# Reshaping a nanobody against a Flavobacterium DUF2805 protein

The target is a DUF2805 domain-containing protein from Flavobacterium, and the sequence used may be just one domain of it.

Target sequence: MRKSKRPEISSAQTARVKKLALEERNPFEAIKKEFGFSEQEIIEIMKTLLKPDPFEVWRKKAVAAKPKPKAPKIDDFDEDLDGKYYIKNKF

The site takes in a short strand near the target's N-terminus, parts of several helices and the adjoining loops. The binder is a nanobody (VHH), numbered sequentially along its chain instead of by an antibody scheme.

Starting nanobody: QVQLVESGGGLVQAGGSLRLSCAASGSIARYDVLGWYRQAPGKQRELVAAIIKAGVLIYADSVKGRFTLSRDNAKNTVYLQMNSLKPEDTAVYYCNVDGYRQYWGQGTQVTVSS

Modelled complex:
Amino acid sequence: MRKSKRPEISSAQTARVKKLALEERNPFEAIKKEFGFSEQEIIEIMKTLLKPDPFEVWRKKAVAAKPKPKAPKIDDFDEDLDGKYYIKNKF
Amino acid sequence: QVQLVESGGGLVQAGGSLRLSCAASGSIARYDVLGWYRQAPGKQRELVAAIIKAGVLIYADSVKGRFTLSRDNAKNTVYLQMNSLKPEDTAVYYCNVDGYRQYWGQGTQVTVSS
């Protein structure tokens, strides 16, 4: 259960939320880490900070940037050692 | 659809108080954002105060400490208590709800004389 601890946020806090939302690669994660807001709360706050069209652009980008499941791994000894150099020469 | 009707505007001297009401024709509990915006002549509409569904309040810096937003979900009404009014608060005040779609009231004039 999430504790209610922010009945009001300041203009400085909303400016910080907006900055994280627009600049971070993973905005939901970054804002949750700093403020404890859920994804839905962040979306609602951003509706007050952006006009409708920029908001939709931002929301789609932010949702798309959420962490994705990892692709299936190839065997560790090949993947861990593989750049463009052949690993078999490395002992 | 929801209809929003603002009331409580008027002429008041600087330092005075007004209470704006926004009566909705339907439930306001389901909207993501409920709020008040204002527009002075020749200026862009700006946020005054909002409450998001989770209950977090947001105020413009220019009104914080002077204005108080509240709501009564049972009456489907949003309020804006405006204290210590200044001439720069003169504007048309609009009620807004935002969810799947935005809905706006017709606006109520607030005029603060010096």

Every structure and every change in binding here is a computer prediction, with nothing measured. Each step makes replacements in the template, the best design so far, and is ranked against it.

## I52→F + I58→T

What happens when one CDR2 isoleucine turns aromatic and another turns polar?

The variant ranks lower. Neither it nor the starting nanobody settles into a reliable pose, so contacts cannot explain the difference.

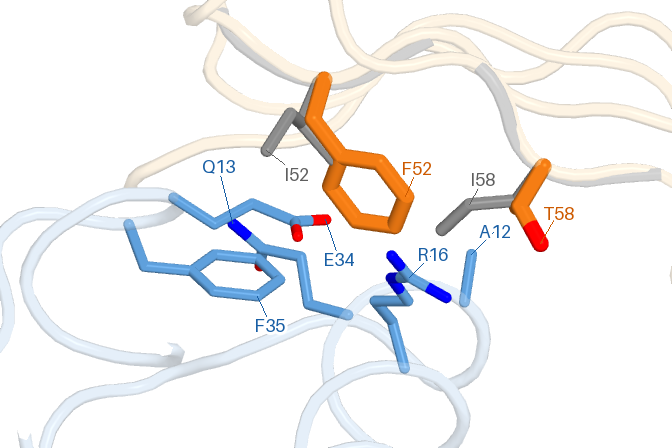
I52→F + I58→T near target A12, Q13, R16, E34 and F35, with the old binder laid onto the new pose (old side chains gray, new ones orange, target residues blue). The close-ups each come from a single predicted structure, whose polar contacts are dashed; the text goes by what most predictions agree on, which may be fewer bonds.

## K53→I + G55→Y + I58→L

How does a more hydrophobic CDR2 fare?

It ranks below the template. The loop loses a positive charge and a flexible glycine, but its placement remains uncertain and the cause is unclear.

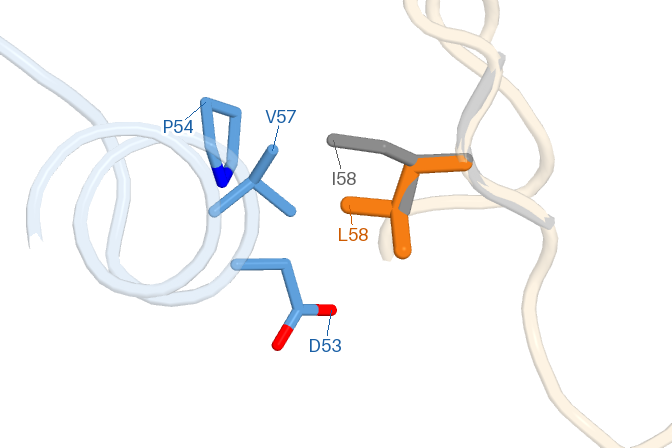
I58→L near target D53, P54 and V57, with the old binder laid onto the new pose.

## D32→T + V56→A + L57→F

What follows from removing a CDR1 acid while resizing two CDR2 side chains?

The ranking falls. There is still no dependable interface to interpret, and the starting nanobody remains the template.

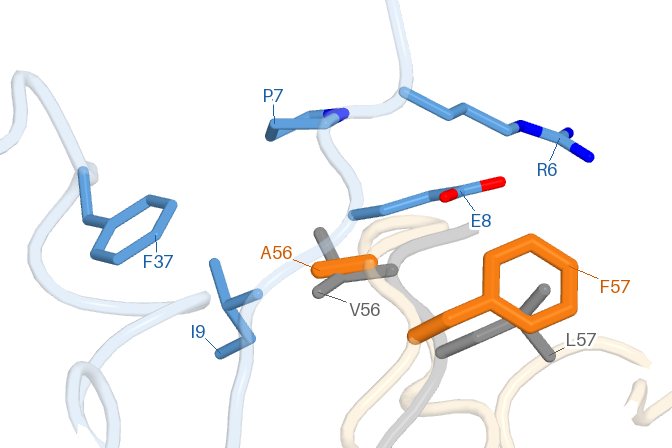
L57→F + V56→A with target R6, P7, E8, I9 and F37.

## A54→R

What does a long, positive side chain do in CDR2?

The design ranks far higher and becomes the template. With alanine there was no trustworthy pose. Now R54 lies against the target's Q40, E41 and E44, forming both a salt bridge and a backbone hydrogen bond with E44. Arginine's reach and charge suit this acidic helix face and probably anchor the loop.

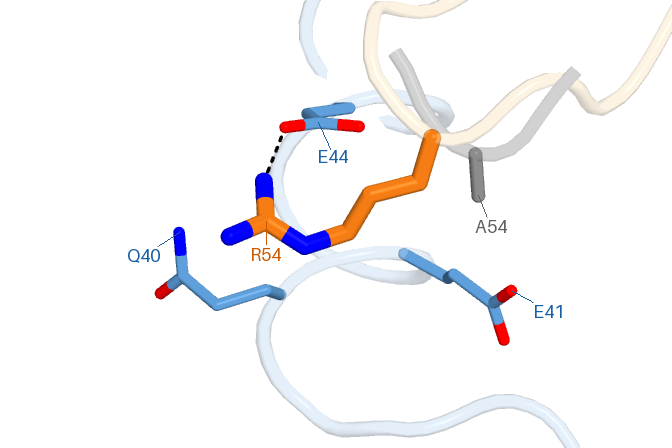
A54→R with target Q40, E41 and E44.

## R30→G + D98→R + Q102→E

How does rearranging the charges of CDR1 and CDR3 play out?

This ranks far higher, and all three replacements are carried forward. D98 only grazed the target's K47, whereas R98 rests against K47 and P52 and hydrogen-bonds to the backbone of K47 and L50. Carbonyls exposed near the end of a helix are natural partners for arginine.

Binder position 102 touches target P52 before and after, and position 30 has no lasting contact either way. R98 offers the most visible explanation, but the gain belongs to the group.

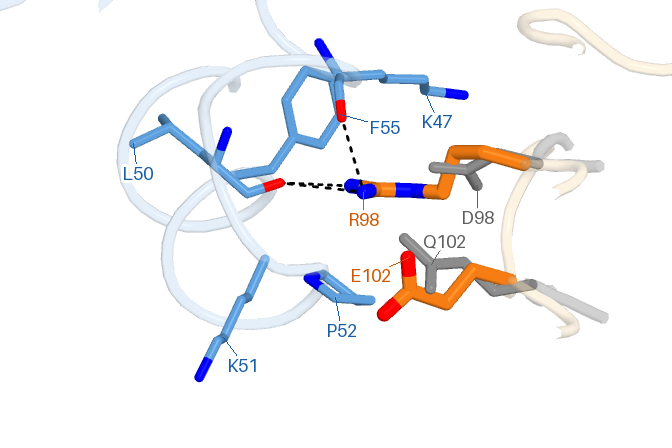
D98→R + Q102→E with target K47, L50, K51, P52 and F55.

## I52→T + R54→S

What comes of two small hydroxyl side chains in CDR2?

The variant ranks lower. Both hydrogen-bond to the target's E44, but position 52 gives up I52's contacts with E41 and I45, and S54 lacks R54's salt bridge and broad contact with the helix. Binder V56 also shifts from target F37 to I45. The new bonds seem not to repay these losses.

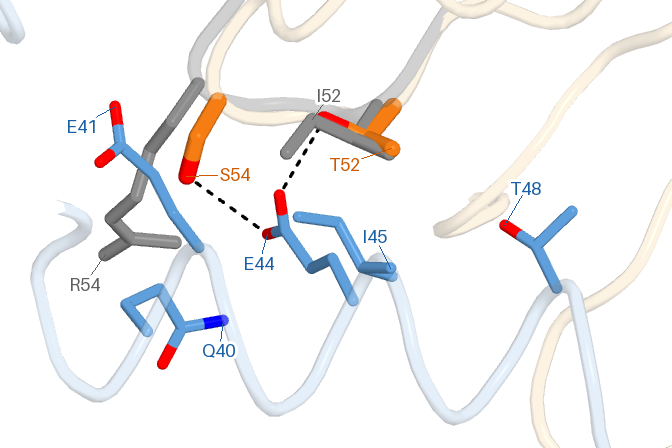
R54→S + I52→T with target Q40, E41, E44, I45 and T48.

## L57→F + Y59→M + R98→L

What if two CDR2 residues along the target's strand change while CDR3 trades an arginine for leucine?

The design drops far below the template. F57 and M59 preserve their predecessors' contacts, including backbone pairing with the target's P7, I9 and S11. L98 still touches target K47, but loses P52 and has no side-chain donor for R98's hydrogen bonds. The binder's R54 salt bridge disappears too, so the cost may lie mostly away from the strand.

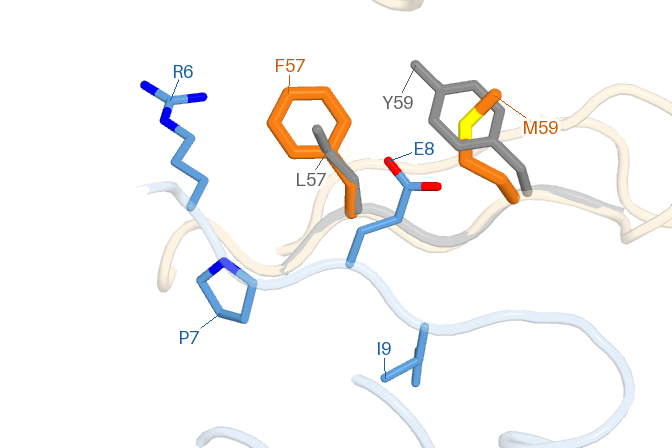
L57→F + Y59→M with target R6, P7, E8 and I9.

## K53→M + Y100→P

How do methionine in CDR2 and proline in CDR3 compare with the template?

They rank far lower. K53 only brushed the target's E44, while M53 lies against Q40 and E44 and makes a backbone hydrogen bond to E44. However, neighbouring R54 loses its side-chain grip on that glutamate, salt bridge included. P100 drops Y100's faint contact with target K47 and may constrain CDR3. Either replacement could be responsible.

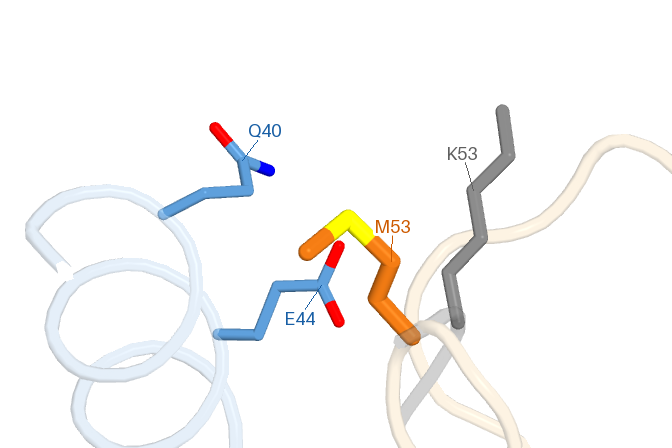
K53→M with target Q40 and E44.

## V56→F + G99→D

What is the effect of an aromatic ring in CDR2 and an acid in CDR3?

The ranking falls sharply. V56 nestles among the target's P7, I9 and F37, and F56 extends further to E41 and I45. Meanwhile, binder I52 and R54 both lose contact with E41, suggesting that the ring crowds them. D99 retains G99's backbone hydrogen bond to target K47, though its own effect is not isolated.

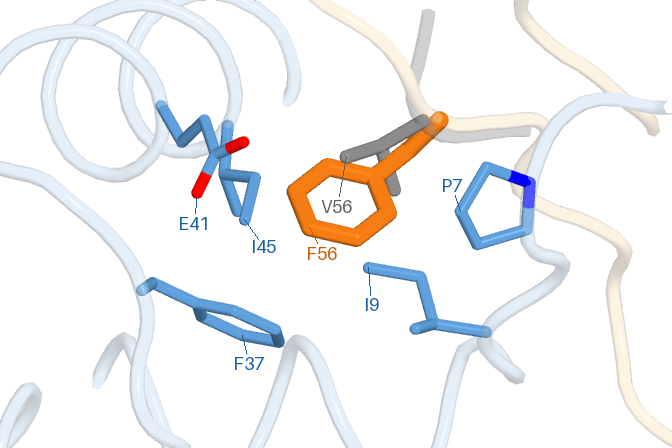
V56→F with target P7, I9, F37, E41 and I45.

## D32→S + R54→Y + R98→S

What happens when three charged residues, one from each CDR, become neutral?

The variant ranks far lower and can no longer be placed reliably. In the template, D32 forms a salt bridge with the target's K47, despite sitting near the like-charged E44. That bridge goes along with both arginines' side-chain bonds, probably removing too many anchors at once.

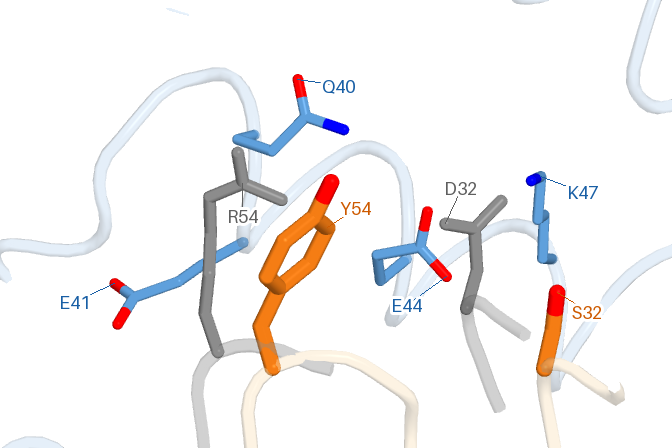
R54→Y + D32→S with target Q40, E41, E44 and K47.

## R54→N + V56→I + Y100→P

Where do an amide, a slightly larger hydrophobe and a proline leave the design?

It ranks far lower. N54 touches and hydrogen-bonds to the target's E41 but abandons R54's contacts with Q40 and E44. I56 keeps valine's partners and adds E41, while P100 again loses touch with K47. Binder I52 also leaves target I45. A weaker hold on the helix is a plausible cause, though proline may contribute.

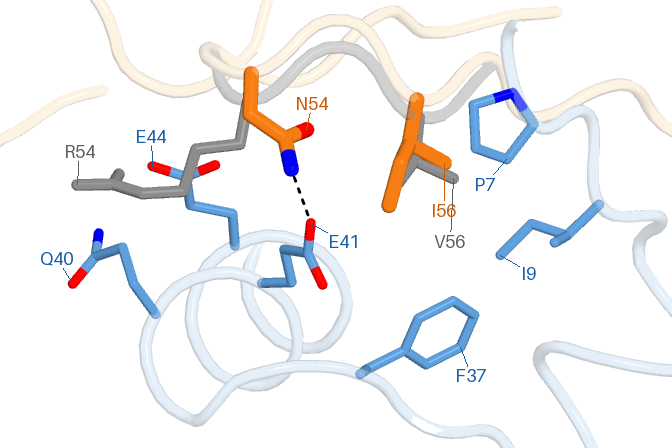
V56→I + R54→N with target P7, I9, F37, Q40, E41 and E44.

## I52→N

How does asparagine compare with isoleucine at this CDR2 position?

It ranks far lower, and the pose becomes uncertain. I52 lies against the target's I45, E41 and E44. Glutamates have nonpolar stems beneath their charged tips, so this patch can suit a hydrophobic side chain, and an amide presumably covers it poorly.

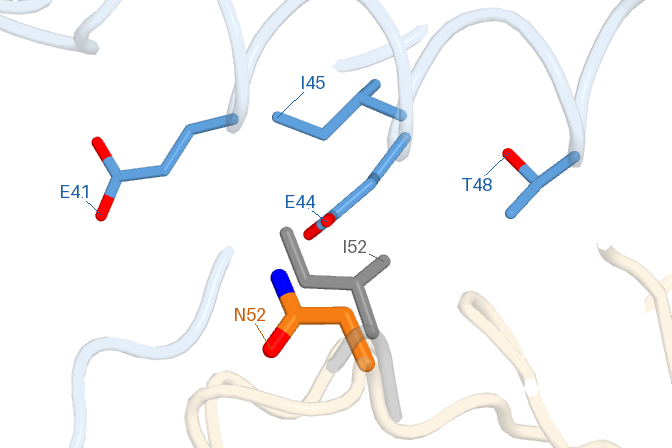
I52→N near target E41, E44, I45 and T48, with the variant laid onto the earlier design's pose.

## R54→K + R98→Y

What do lysine and tyrosine do in place of the CDR2 and CDR3 arginines?

The pair ranks lower. K54 touches the same target residues and keeps the backbone hydrogen bond to E44, but forms no salt bridge despite its charge. Y98 still meets target K47 and P52, without R98's hydrogen bonds. Arginine's guanidinium group apparently matters at one or both positions.

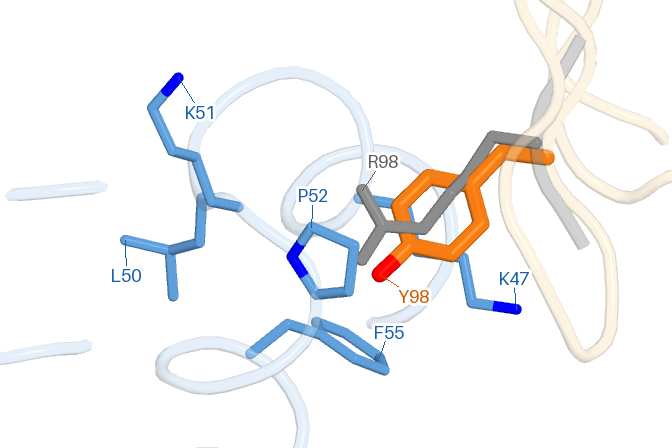
R98→Y with target K47, L50, K51, P52 and F55.

## D32→H + G99→W

How does the design respond to rings in CDR1 and CDR3?

It ranks far lower, with no dependable pose left. Both original residues engage the target's K47, D32 by a salt bridge and G99 through its backbone. Histidine removes the negative charge and tryptophan adds considerable bulk, and either might disrupt that arrangement.

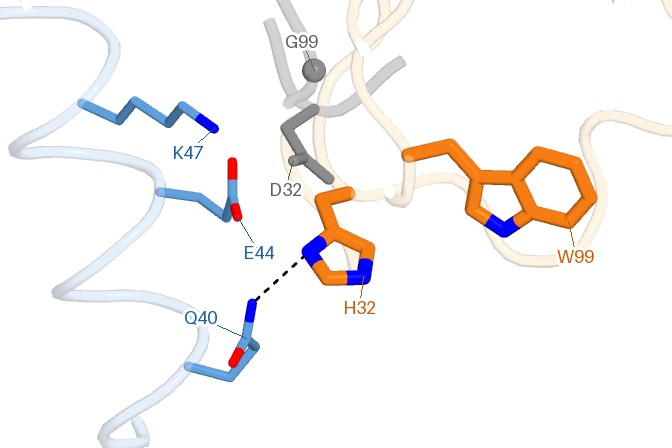
D32→H + G99→W with target Q40, E44 and K47.

## I52→T + R54→A + R98→Y

What results from shrinking two CDR2 side chains alongside a tyrosine in CDR3?

The design lands far below the template. T52 hydrogen-bonds to the target's E44 but leaves E41, A54 cannot form the salt bridge, and Y98 lacks arginine's hydrogen bonds. Binder Y59 also loses its backbone pairing with target I9 and S11. The interface appears to loosen along both helix and strand.

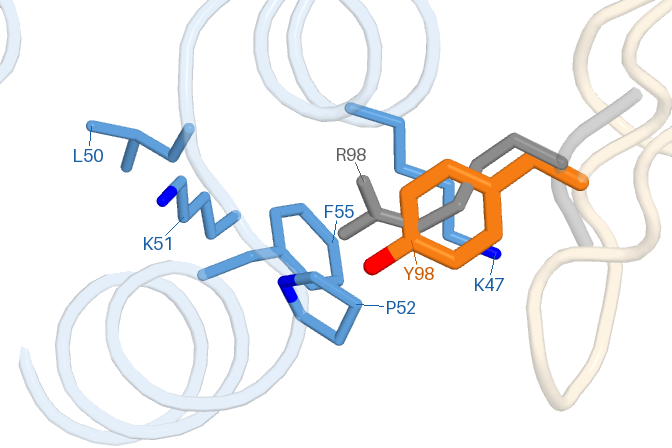
R98→Y with target K47, L50, K51, P52 and F55.

## A50→V + I51→F

What does extra bulk do at the start of CDR2?

The variant ranks far lower. V50, like alanine, only skims the target's T48, and F51 makes less contact with R6 than I51 did. Next door, binder I52 loses target E41 and I45. The larger side chains may be displacing the loop.

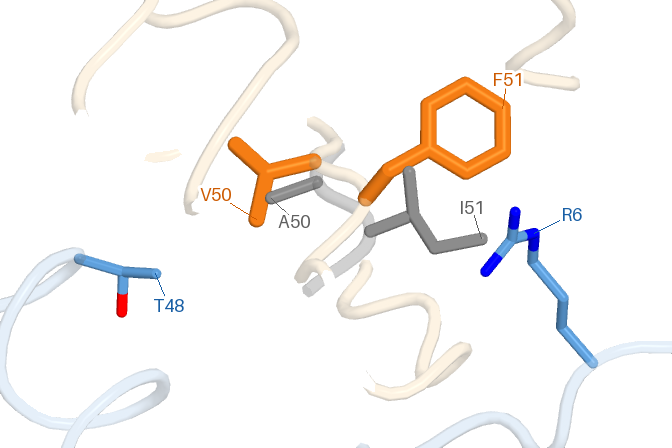
I51→F + A50→V with target R6 and T48.

## I51→D + K53→N + L57→V

How does CDR2 fare with an acid, an amide and a shorter hydrophobe?

It ranks far lower, and no reliable pose emerges. In the template, I51 and L57 both lie against the target's R6, and L57 also touches E8 and pairs with the strand. Aspartate might seem a match for R6, but nonpolar contact may matter more here. The three effects cannot be separated.

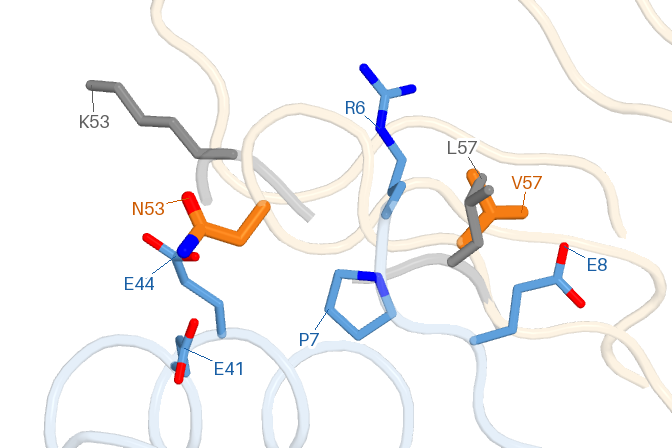
L57→V + K53→N near target R6, P7, E8, E41 and E44, with the variant laid onto the earlier design's pose.

## G99→E + Y100→D

What happens with two adjacent acids in CDR3?

The design ranks higher and becomes the template. E99 keeps G99's backbone hydrogen bond to the target's K47. D100 touches K47 as lightly as Y100 did and also brushes P52. Negative charge near the lysine may help, but no new salt bridge appears, and the contacts do little to explain the gain.

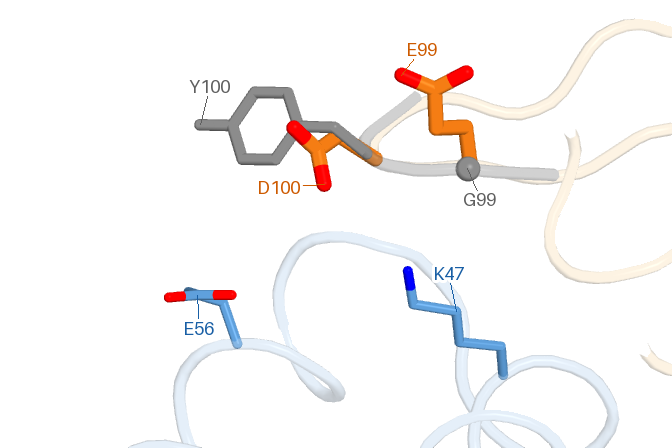
G99→E + Y100→D with target K47 and E56.

## I52→T

What does threonine do at this CDR2 position on its own?

It ranks lower, so I52 stays. T52 hydrogen-bonds to the target's E44 and still touches I45, but loses E41. Further along, binder Y59 loses its pairing with target I9 and S11, and D61 its hydrogen bond to S10. A new salt bridge from binder K64 to target E8 evidently does not compensate. Together with I52→N, this suggests that the position favors a nonpolar side chain.

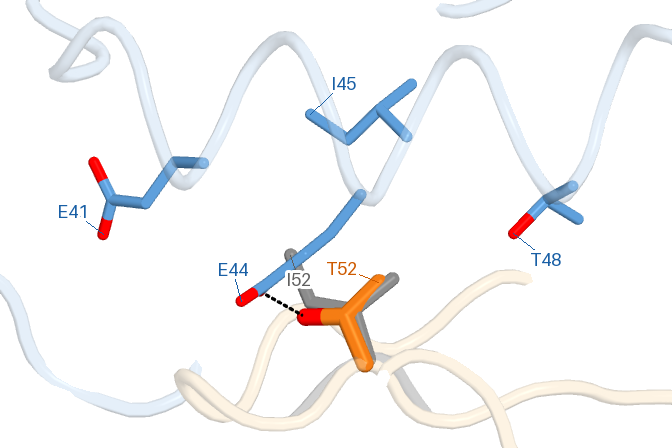
I52→T with target E41, E44, I45 and T48.

## The resulting design

Which design comes out on top?

The best carries R30→G + A54→R + D98→R + G99→E + Y100→D + Q102→E. It ranks far higher than the starting nanobody and has a confidently predicted interface.

Final nanobody: QVQLVESGGGLVQAGGSLRLSCAASGSIAGYDVLGWYRQAPGKQRELVAAIIKRGVLIYADSVKGRFTLSRDNAKNTVYLQMNSLKPEDTAVYYCNVREDREYWGQGTQVTVSS

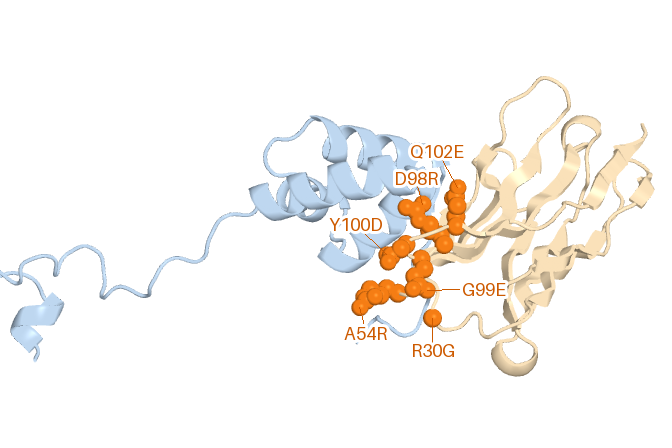
The whole final complex, with the target pale blue, the binder pale orange and side chains that differ from the start as orange spheres.

## What this target wants

What do the predictions favor in a binder?

On the target's Q40, E41 and E44, they favor arginine at binder position 54 beside nonpolar I52, which also covers target I45. These preferences have the firmest support, since both positions were changed alone.

Around target K47, they favor D32 for its salt bridge, R98 for its hydrogen bonds to the backbone, and the acidic pair E99 and D100, although these were only tested in groups.

Along the target's strand, the modelled interface relies on backbone pairing from binder L57 and Y59. Compact, nonpolar V56 sits among target P7, I9 and F37, with binder I51 against R6 and I58 against I9 and T14.

The predictions argue against polar residues at binder position 52 and against giving up either interface arginine. Variants with added bulk at 50, 51 or 56, or proline at 100, also rank lower, though always with other replacements present. Above all, avoid gaining one contact at the expense of those its neighbours already make.